Covering a helical groove on FliS with a small helical binder

The target is FliS, a bacterial flagellar export chaperone that binds flagellin before it is secreted. The binder is a 68-residue minibinder that covers a surface built mostly from target helices, with a greasy strip along the middle and acidic residues around its edges. The structures and every effect on binding described here come from a prediction model, not from a laboratory test.

Target sequence: MKGIKTYKEHSVSVSSNEELVLRLFEKSIVSLWEAHGYLQAEDKRSAVHPMQLSRKIFSELLACLDHDEGGELTENLHGLYLWIIREISRSGFEGDADRLEKAIEVAQSIYDGFKEAFSPQEP
Starting binder, the first template: MNEKIIKLIVAFYALVSRLKRKGKLSEEKTKKYYKEFEKAYKKFKDDGDDEELEKALEKLIKKFKSQN

Computed backbone of the complex, before any changes:
């Protein structure tokens, strides 16, 4: 009987799918700001783990994209995700906190777009 | 590409994808909306006018919401 309650939470599929996307972005952005702090402190070694976590999250987000029917619109998002992944790696290798911050700004803009789309638009 | 354009592109993607997943948007209508996006984006690539693209995307999102 107790497993049925867990199943019911997952069966609210639109809400749980959209929540998952938002939570993945939030977790990645928090981790990227953590890495940014380490790069500003010239501590590239400590930045590795939060950067790896963020790259893994964006790989999961890539798998969530609708490539079969999305066309050029989906390809634009796919390209943005790949660009972020590459910028995370390059900023870590170069110790470039400013580069990482630009990637975070793009990630934030993507997150804001999803959040607005999933929120009621009631003025 | 500026932050507002990125946000608008993502919002449009999310709105269309939501209705597709709910079965409320046919593949043909989905393709039509994506073609409208491609047309606006191709024009932007040709002339580089951020403000024109922003307005085109805002109009497209409003049209989508009013029709669905």

Binder helix 1 lies along the strip. Its I6, V10, Y13 and A14 meet target residues such as L77, I110, F114 and F118, while K7, R18, K20 and R21 pair with acidic target residues. Binder helix 2 sets Y34, F37, E38 and Y41 against the target stretch from E69 to N76. Helix 3 stays at the margin.

1. Kindly let me know what you would expect I6V, K7D and Y13I together to do to the strength of binding, if anything. Probably weaken it, and by a wide margin, so the template stays as it is. In the template, I6 packs on S109 and I110 of the target, K7 forms a salt bridge with E116, and Y13 sits among L65, L73, L77 and F114 while hydrogen-bonding to the backbone of D66. The model finds no reliable placement for the variant, so its contacts can't be compared. One likely factor is charge, since D7 would face the acidic E116 and D112, but the three mutations are not separated.

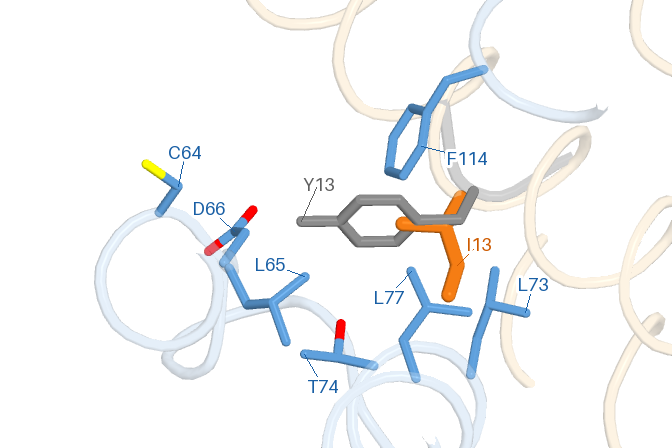
Y13I laid onto the earlier design's pose, with the old side chain gray, the new one orange and target residues including L65, D66, L73, L77 and F114 blue. Only one of the repeated predictions is pictured each time, with dashes for its possible hydrogen bonds; some don't hold up in repeat predictions, and the text doesn't count them.

2. If the binder carried K20V and K65T, would its binding to the target get stronger? No, it would weaken instead, and the predicted loss is large; the template is kept. K20, on helix 1, forms salt bridges with the target's D66 and E69, whereas K65, on helix 3, only grazes Q121. No trustworthy pose emerges for the variant. The loss of a positive charge beside two acidic residues is a plausible cause, as valine cannot replace it, though K65T may contribute.

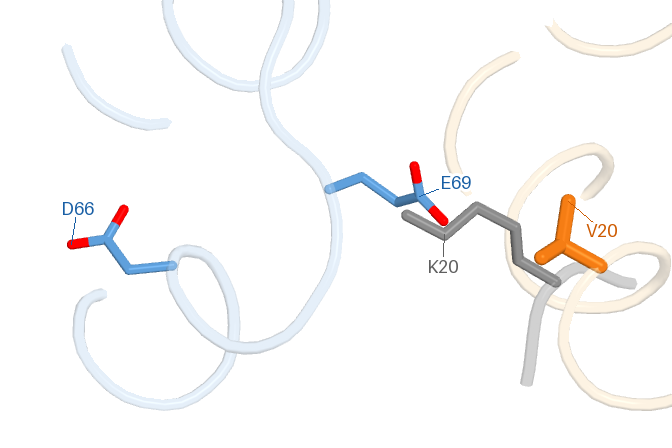
K20V beside target residues D66 and E69.

3. Should I expect F37Y to boost binding? Yes, a boost is likely, and the mutation is carried into the template. F37, on helix 2, packs on the target's E72 and L73. Y37 keeps both contacts and adds a hydrogen bond to N76, while neighbouring Y41 gives up its own hydrogen bond to that same residue. The gain probably reflects an aromatic ring that still covers L73 but now also offers a polar group to N76.

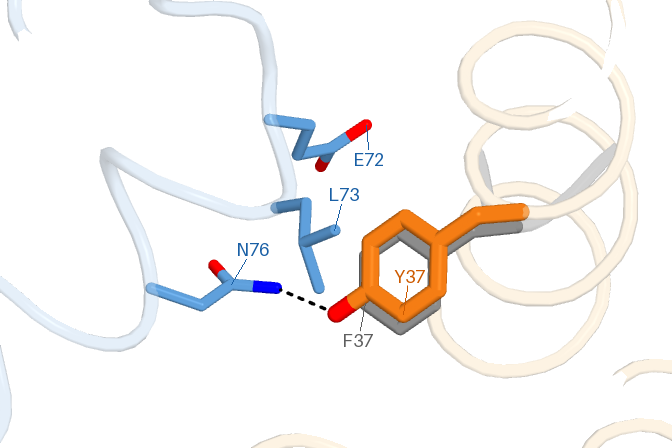
F37Y beside target residues E72, L73 and N76.

4. Is the variant with R18Q, E38D and Y41Q a stronger binder? No, it is predicted to be a weaker one, and the template stands. R18 is where helix 1 meets the target's E18, A117 and F118. Q18 still hydrogen-bonds to E18 and touches F118, but the salt bridge and the hydrogen bonds to the backbone of A117 and F118 are gone. On helix 2, D38 gains a hydrogen bond to the backbone of E72, and Q41 swaps packing on E72 and N76 for a hydrogen bond to N76. Losing the charge at position 18 may well matter, but the variant cannot single it out.

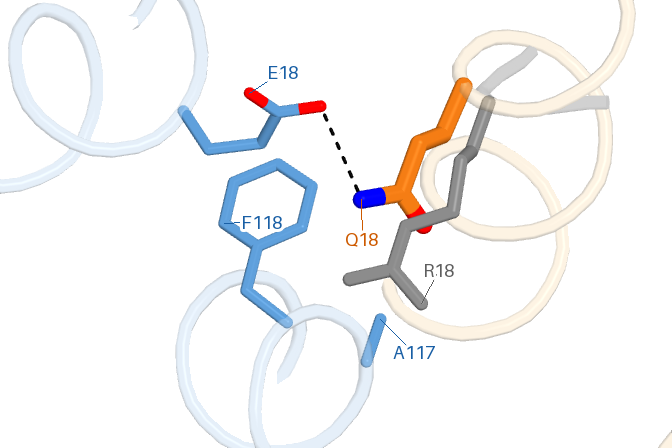
R18Q beside target residues E18, A117 and F118.

5. Are A11H, F12L and E38Y tolerated without loss of affinity? No, affinity is lost, and heavily, according to the prediction; the template does not change. A11 is a small residue close to the target's G113 and A117, and H11 now presses on E116 and A117. L12 still packs on L73, and Y38 still packs on E72. Elsewhere V10 loses L77, L15 loses A117, and K45 loses its salt bridge with E72, while K65 gains one with E122. The bulk of histidine in a tight spot could be shifting the helix, but the other two mutations may share the blame.

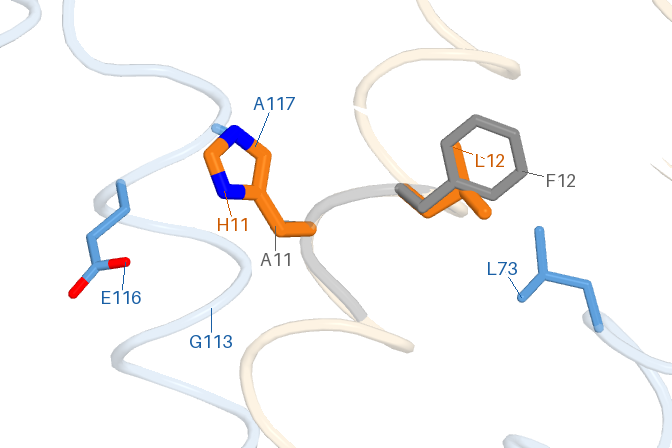
A11H and F12L beside target residues L73, G113, E116 and A117.

6. I wonder if you could help me understand the effect of E38G and Y41S on how well the binder recognises the target. Recognition suffers badly in the model, and the template is retained. Both positions lie on helix 2 against the target's E72, with Y41 also covering N76. G38 has no side chain to offer and hardly meets E72, while S41 replaces the broad ring with a single hydrogen bond to E72. V10 also loses its contact with L77. The likeliest reason is lost contact area, though the two mutations are not told apart.

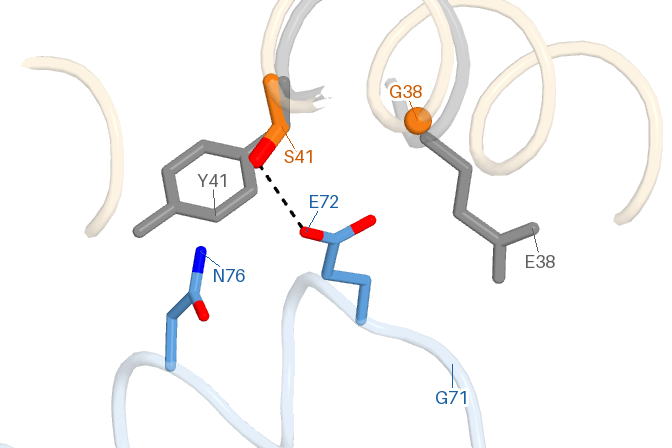
Y41S and E38G beside target residues G71, E72 and N76.

7. Kindly let me know what you would expect Y34F to do to the strength of binding, if anything. Probably weaken it, so the template keeps Y34. This helix 2 residue packs on the target's E69 and L73; F34 holds L73 but trades E69 for G70. Y37 also loses its packing on E72, and K45 its salt bridge there. Perhaps the hydroxyl suits this polar edge better than a bare ring does, although no hydrogen bond from Y34 to the target is modelled.

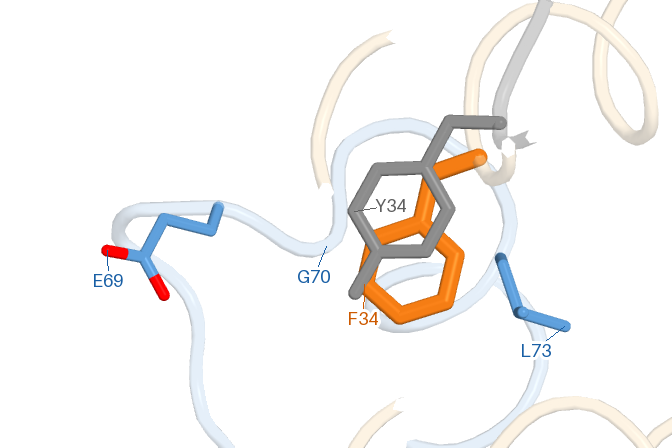
Y34F beside target residues E69, G70 and L73.

8. If the binder carried R18Y and Y41T, would its binding to the target get stronger? No, it would weaken instead, and the model expects a large drop; the template is unchanged. R18 bridges to the target's E18 and hydrogen-bonds to the backbone of A117 and F118, while Y41 packs on E72 and N76. The variant yields no dependable pose. Tyrosine brings a ring but no positive charge for E18, which may explain part of the loss, with Y41T an equally open suspect.

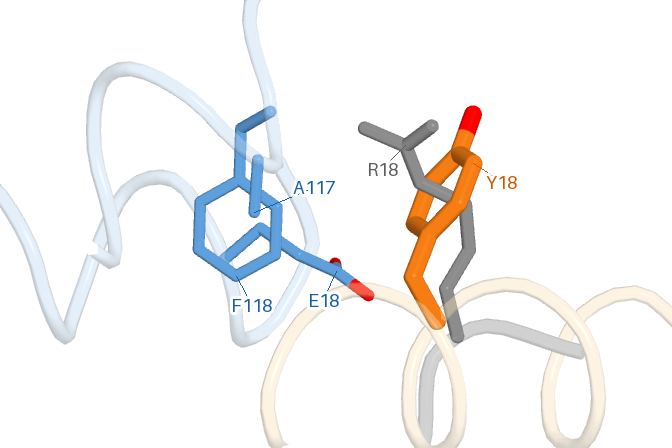
R18Y beside target residues E18, A117 and F118.

9. Should I expect E3D, K7R and K22E to boost binding? No, expect a decline, by the model's estimate, and the template stays put. All three sit on helix 1. D3 remains close to the like-charged E105 of the target, R7 keeps both the packing on D112 and the salt bridge with E116, and E22 still packs on V14. The only recorded loss is Y37's packing on E72. These contacts don't really explain the decline.

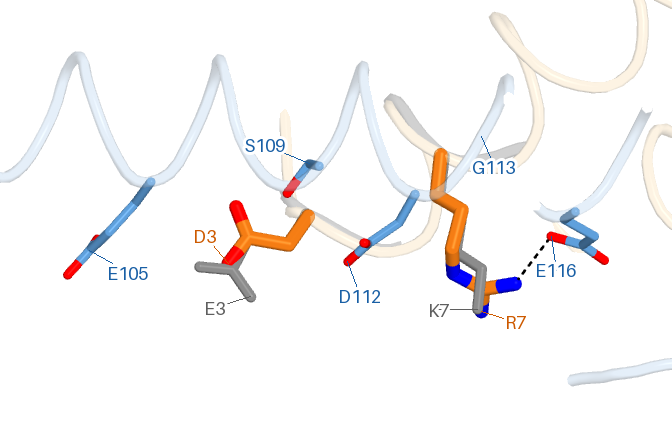
K7R and E3D beside target residues E105, S109, D112, G113 and E116.

10. Is the variant with I6T, A11P and E27D a stronger binder? No, it is a much weaker binder in the prediction, and the template is kept. I6 packs on the target's L80, S109 and I110, A11 sits close to G113 and A117, and E27 lies near the like-charged E69. The model offers no convincing pose for the variant. Proline fits poorly in the middle of a helix, which is a reasonable suspicion, but T6 is also more polar than the isoleucine it replaces, and the mutations were never tried apart.

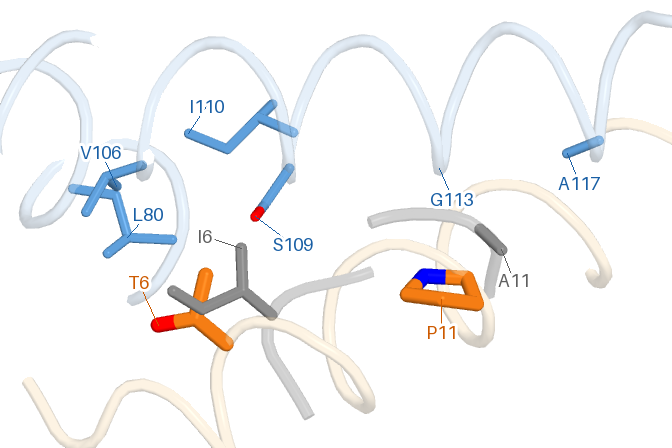
I6T and A11P beside target residues L80, V106, S109, I110, G113 and A117.

11. Is E27K together with T30S tolerated without loss of affinity? Yes, and predicted affinity even improves, so both mutations join the template. E27, at the start of helix 2, sits near the target's E69, acid facing acid, and T30 only brushes the same residue. Neither K27 nor S30 makes a lasting contact of its own. Relief from the like-charge clash is the probable benefit, though T30S comes along untested by itself.

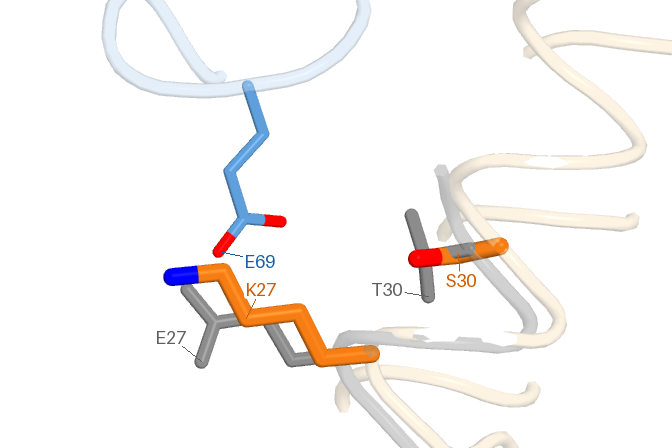
E27K and T30S beside target residue E69.

12. I wonder if you could help me understand the effect of V10Q on how well the binder recognises the target. Recognition suffers, the model suggests, and the template keeps V10. This residue faces the target's L77, I110, G113 and F114 from the middle of helix 1. Q10 touches all four and even adds a hydrogen bond to Y81, while I9 gains L77 and K27 gains a salt bridge with E69. Against that, Y13 loses its packing on F114. A longer, polar side chain may fit awkwardly in this greasy spot, even with more contacts to count.

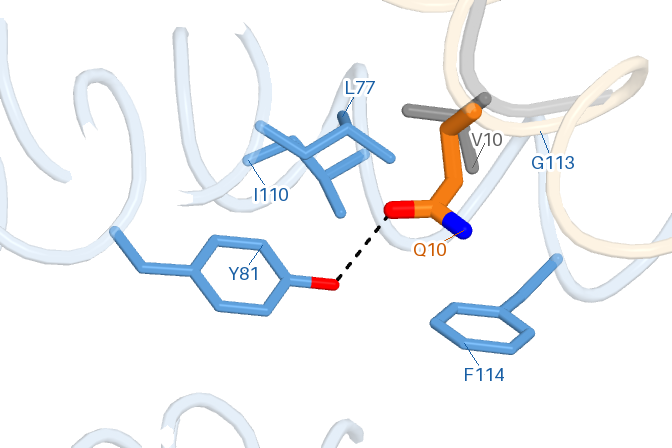
V10Q beside target residues L77, Y81, I110, G113 and F114.

13. Kindly let me know what you would expect R18Y and R21E to do to the strength of binding, if anything. Probably weaken it a great deal, leaving the template as it was. In the template, R18 and R21 both form salt bridges with the target's E18, and R18 also reaches the backbone of A117 and F118. The variant has no pose worth trusting. It removes both positive charges and adds a negative one near E18, so charge is the natural explanation, without showing which mutation costs more.

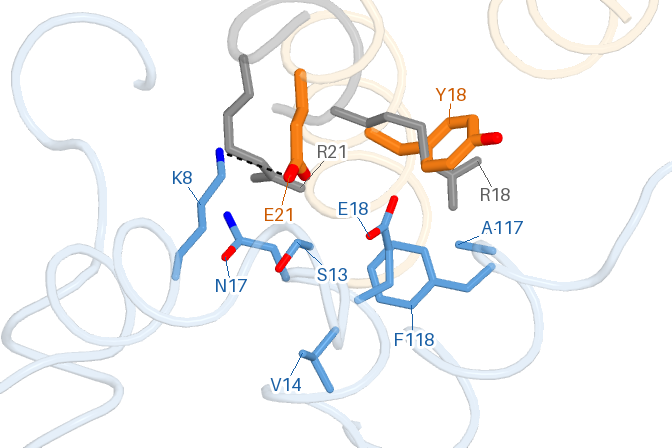
R18Y and R21E beside target residues including N17, E18, A117 and F118.

14. If the binder carried E38S, would its binding to the target get stronger? No, binding would stay about the same by prediction, and the template keeps E38. E38 makes only light contact with the target's G71 and E72, and S38 hydrogen-bonds to E72. The small polar residue seems to do the job about as well, probably because little depended on the glutamate.

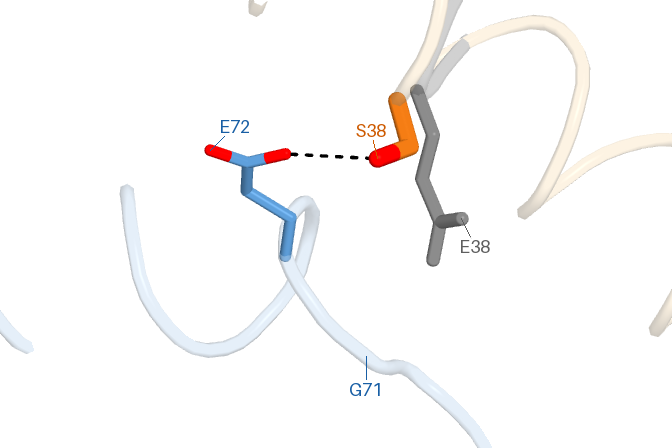
E38S beside target residues G71 and E72.

15. Should I expect E3L, V10S and K65R to boost binding? Yes, a boost is likely, and all three mutations enter the template. E3 sits near the like-charged E105 of the target, whereas L3 packs on E105, V106 and S109. S10 keeps I110 and F114 but gives up L77 and G113. R65 now packs on Q121, and R18 loses one backbone hydrogen bond, to F118. Swapping a repelled charge for a greasy side chain at position 3 is the most readable gain, but the credit remains shared.

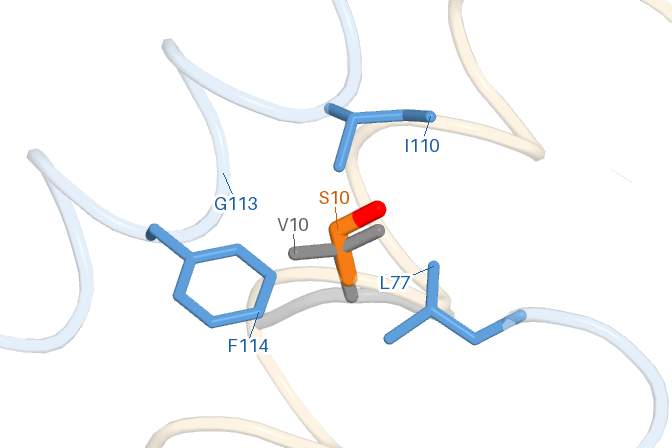
V10S beside target residues L77, I110, G113 and F114.

16. Is the R65K variant a stronger binder? No, it is predicted to bind about as well, and the template keeps R65. R65 packs on the target's Q121, while K65 scarcely reaches E122, and R21 loses a hydrogen bond to N17. Both side chains are positive and sit at the rim, which may be why the choice matters little. It also suggests that the previous gain rests mainly on E3L, V10S or the two together.

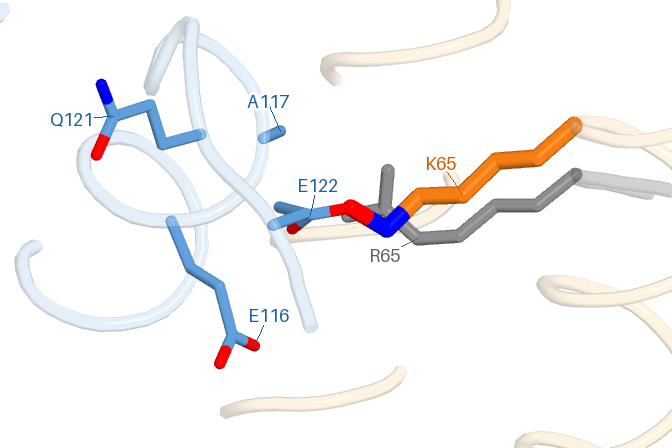
R65K beside target residues E116, A117, Q121 and E122.

The overall best design is therefore the template from the fifteenth variant. It carries E3L, V10S, E27K, T30S, F37Y and K65R, and is predicted to bind far better than the starting binder.

Final binder: MNLKIIKLISAFYALVSRLKRKGKLSKEKSKKYYKEYEKAYKKFKDDGDDEELEKALEKLIKKFRSQN

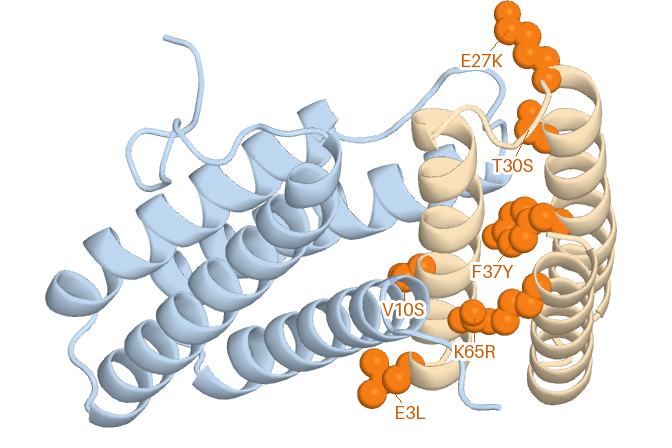
The whole final complex, with the target pale blue, the binder pale orange and the side chains that differ from the start as orange spheres.

What does this target want from a binder? The predictions favor a helix 1 that lays greasy side chains along the strip: L3 by V106, I6 by L80 and I110, F12 on L73, and Y13 among L65, L73, L77 and F114. Position 10 seems to prefer something compact, since valine and serine both appear in good designs while glutamine alone costs affinity. A small residue at position 11 looks safest, although histidine and proline were only tried in company.

Around the strip, the target's acids call for positive charge: K20 for D66, R18 and R21 for E18, and K31 and K45 for E69 and E72. Every variant without R18 loses ground, though always with other mutations present. Acidic binder residues near E69 or E105 look best avoided.

On helix 2, tyrosine is favored over phenylalanine at both 34 and 37, each tested alone. Y41 also looks worth keeping, as glutamine, serine and threonine all appear in losing variants, again never alone. Position 38 is more forgiving, at least toward serine, and position 65 accepts either arginine or lysine.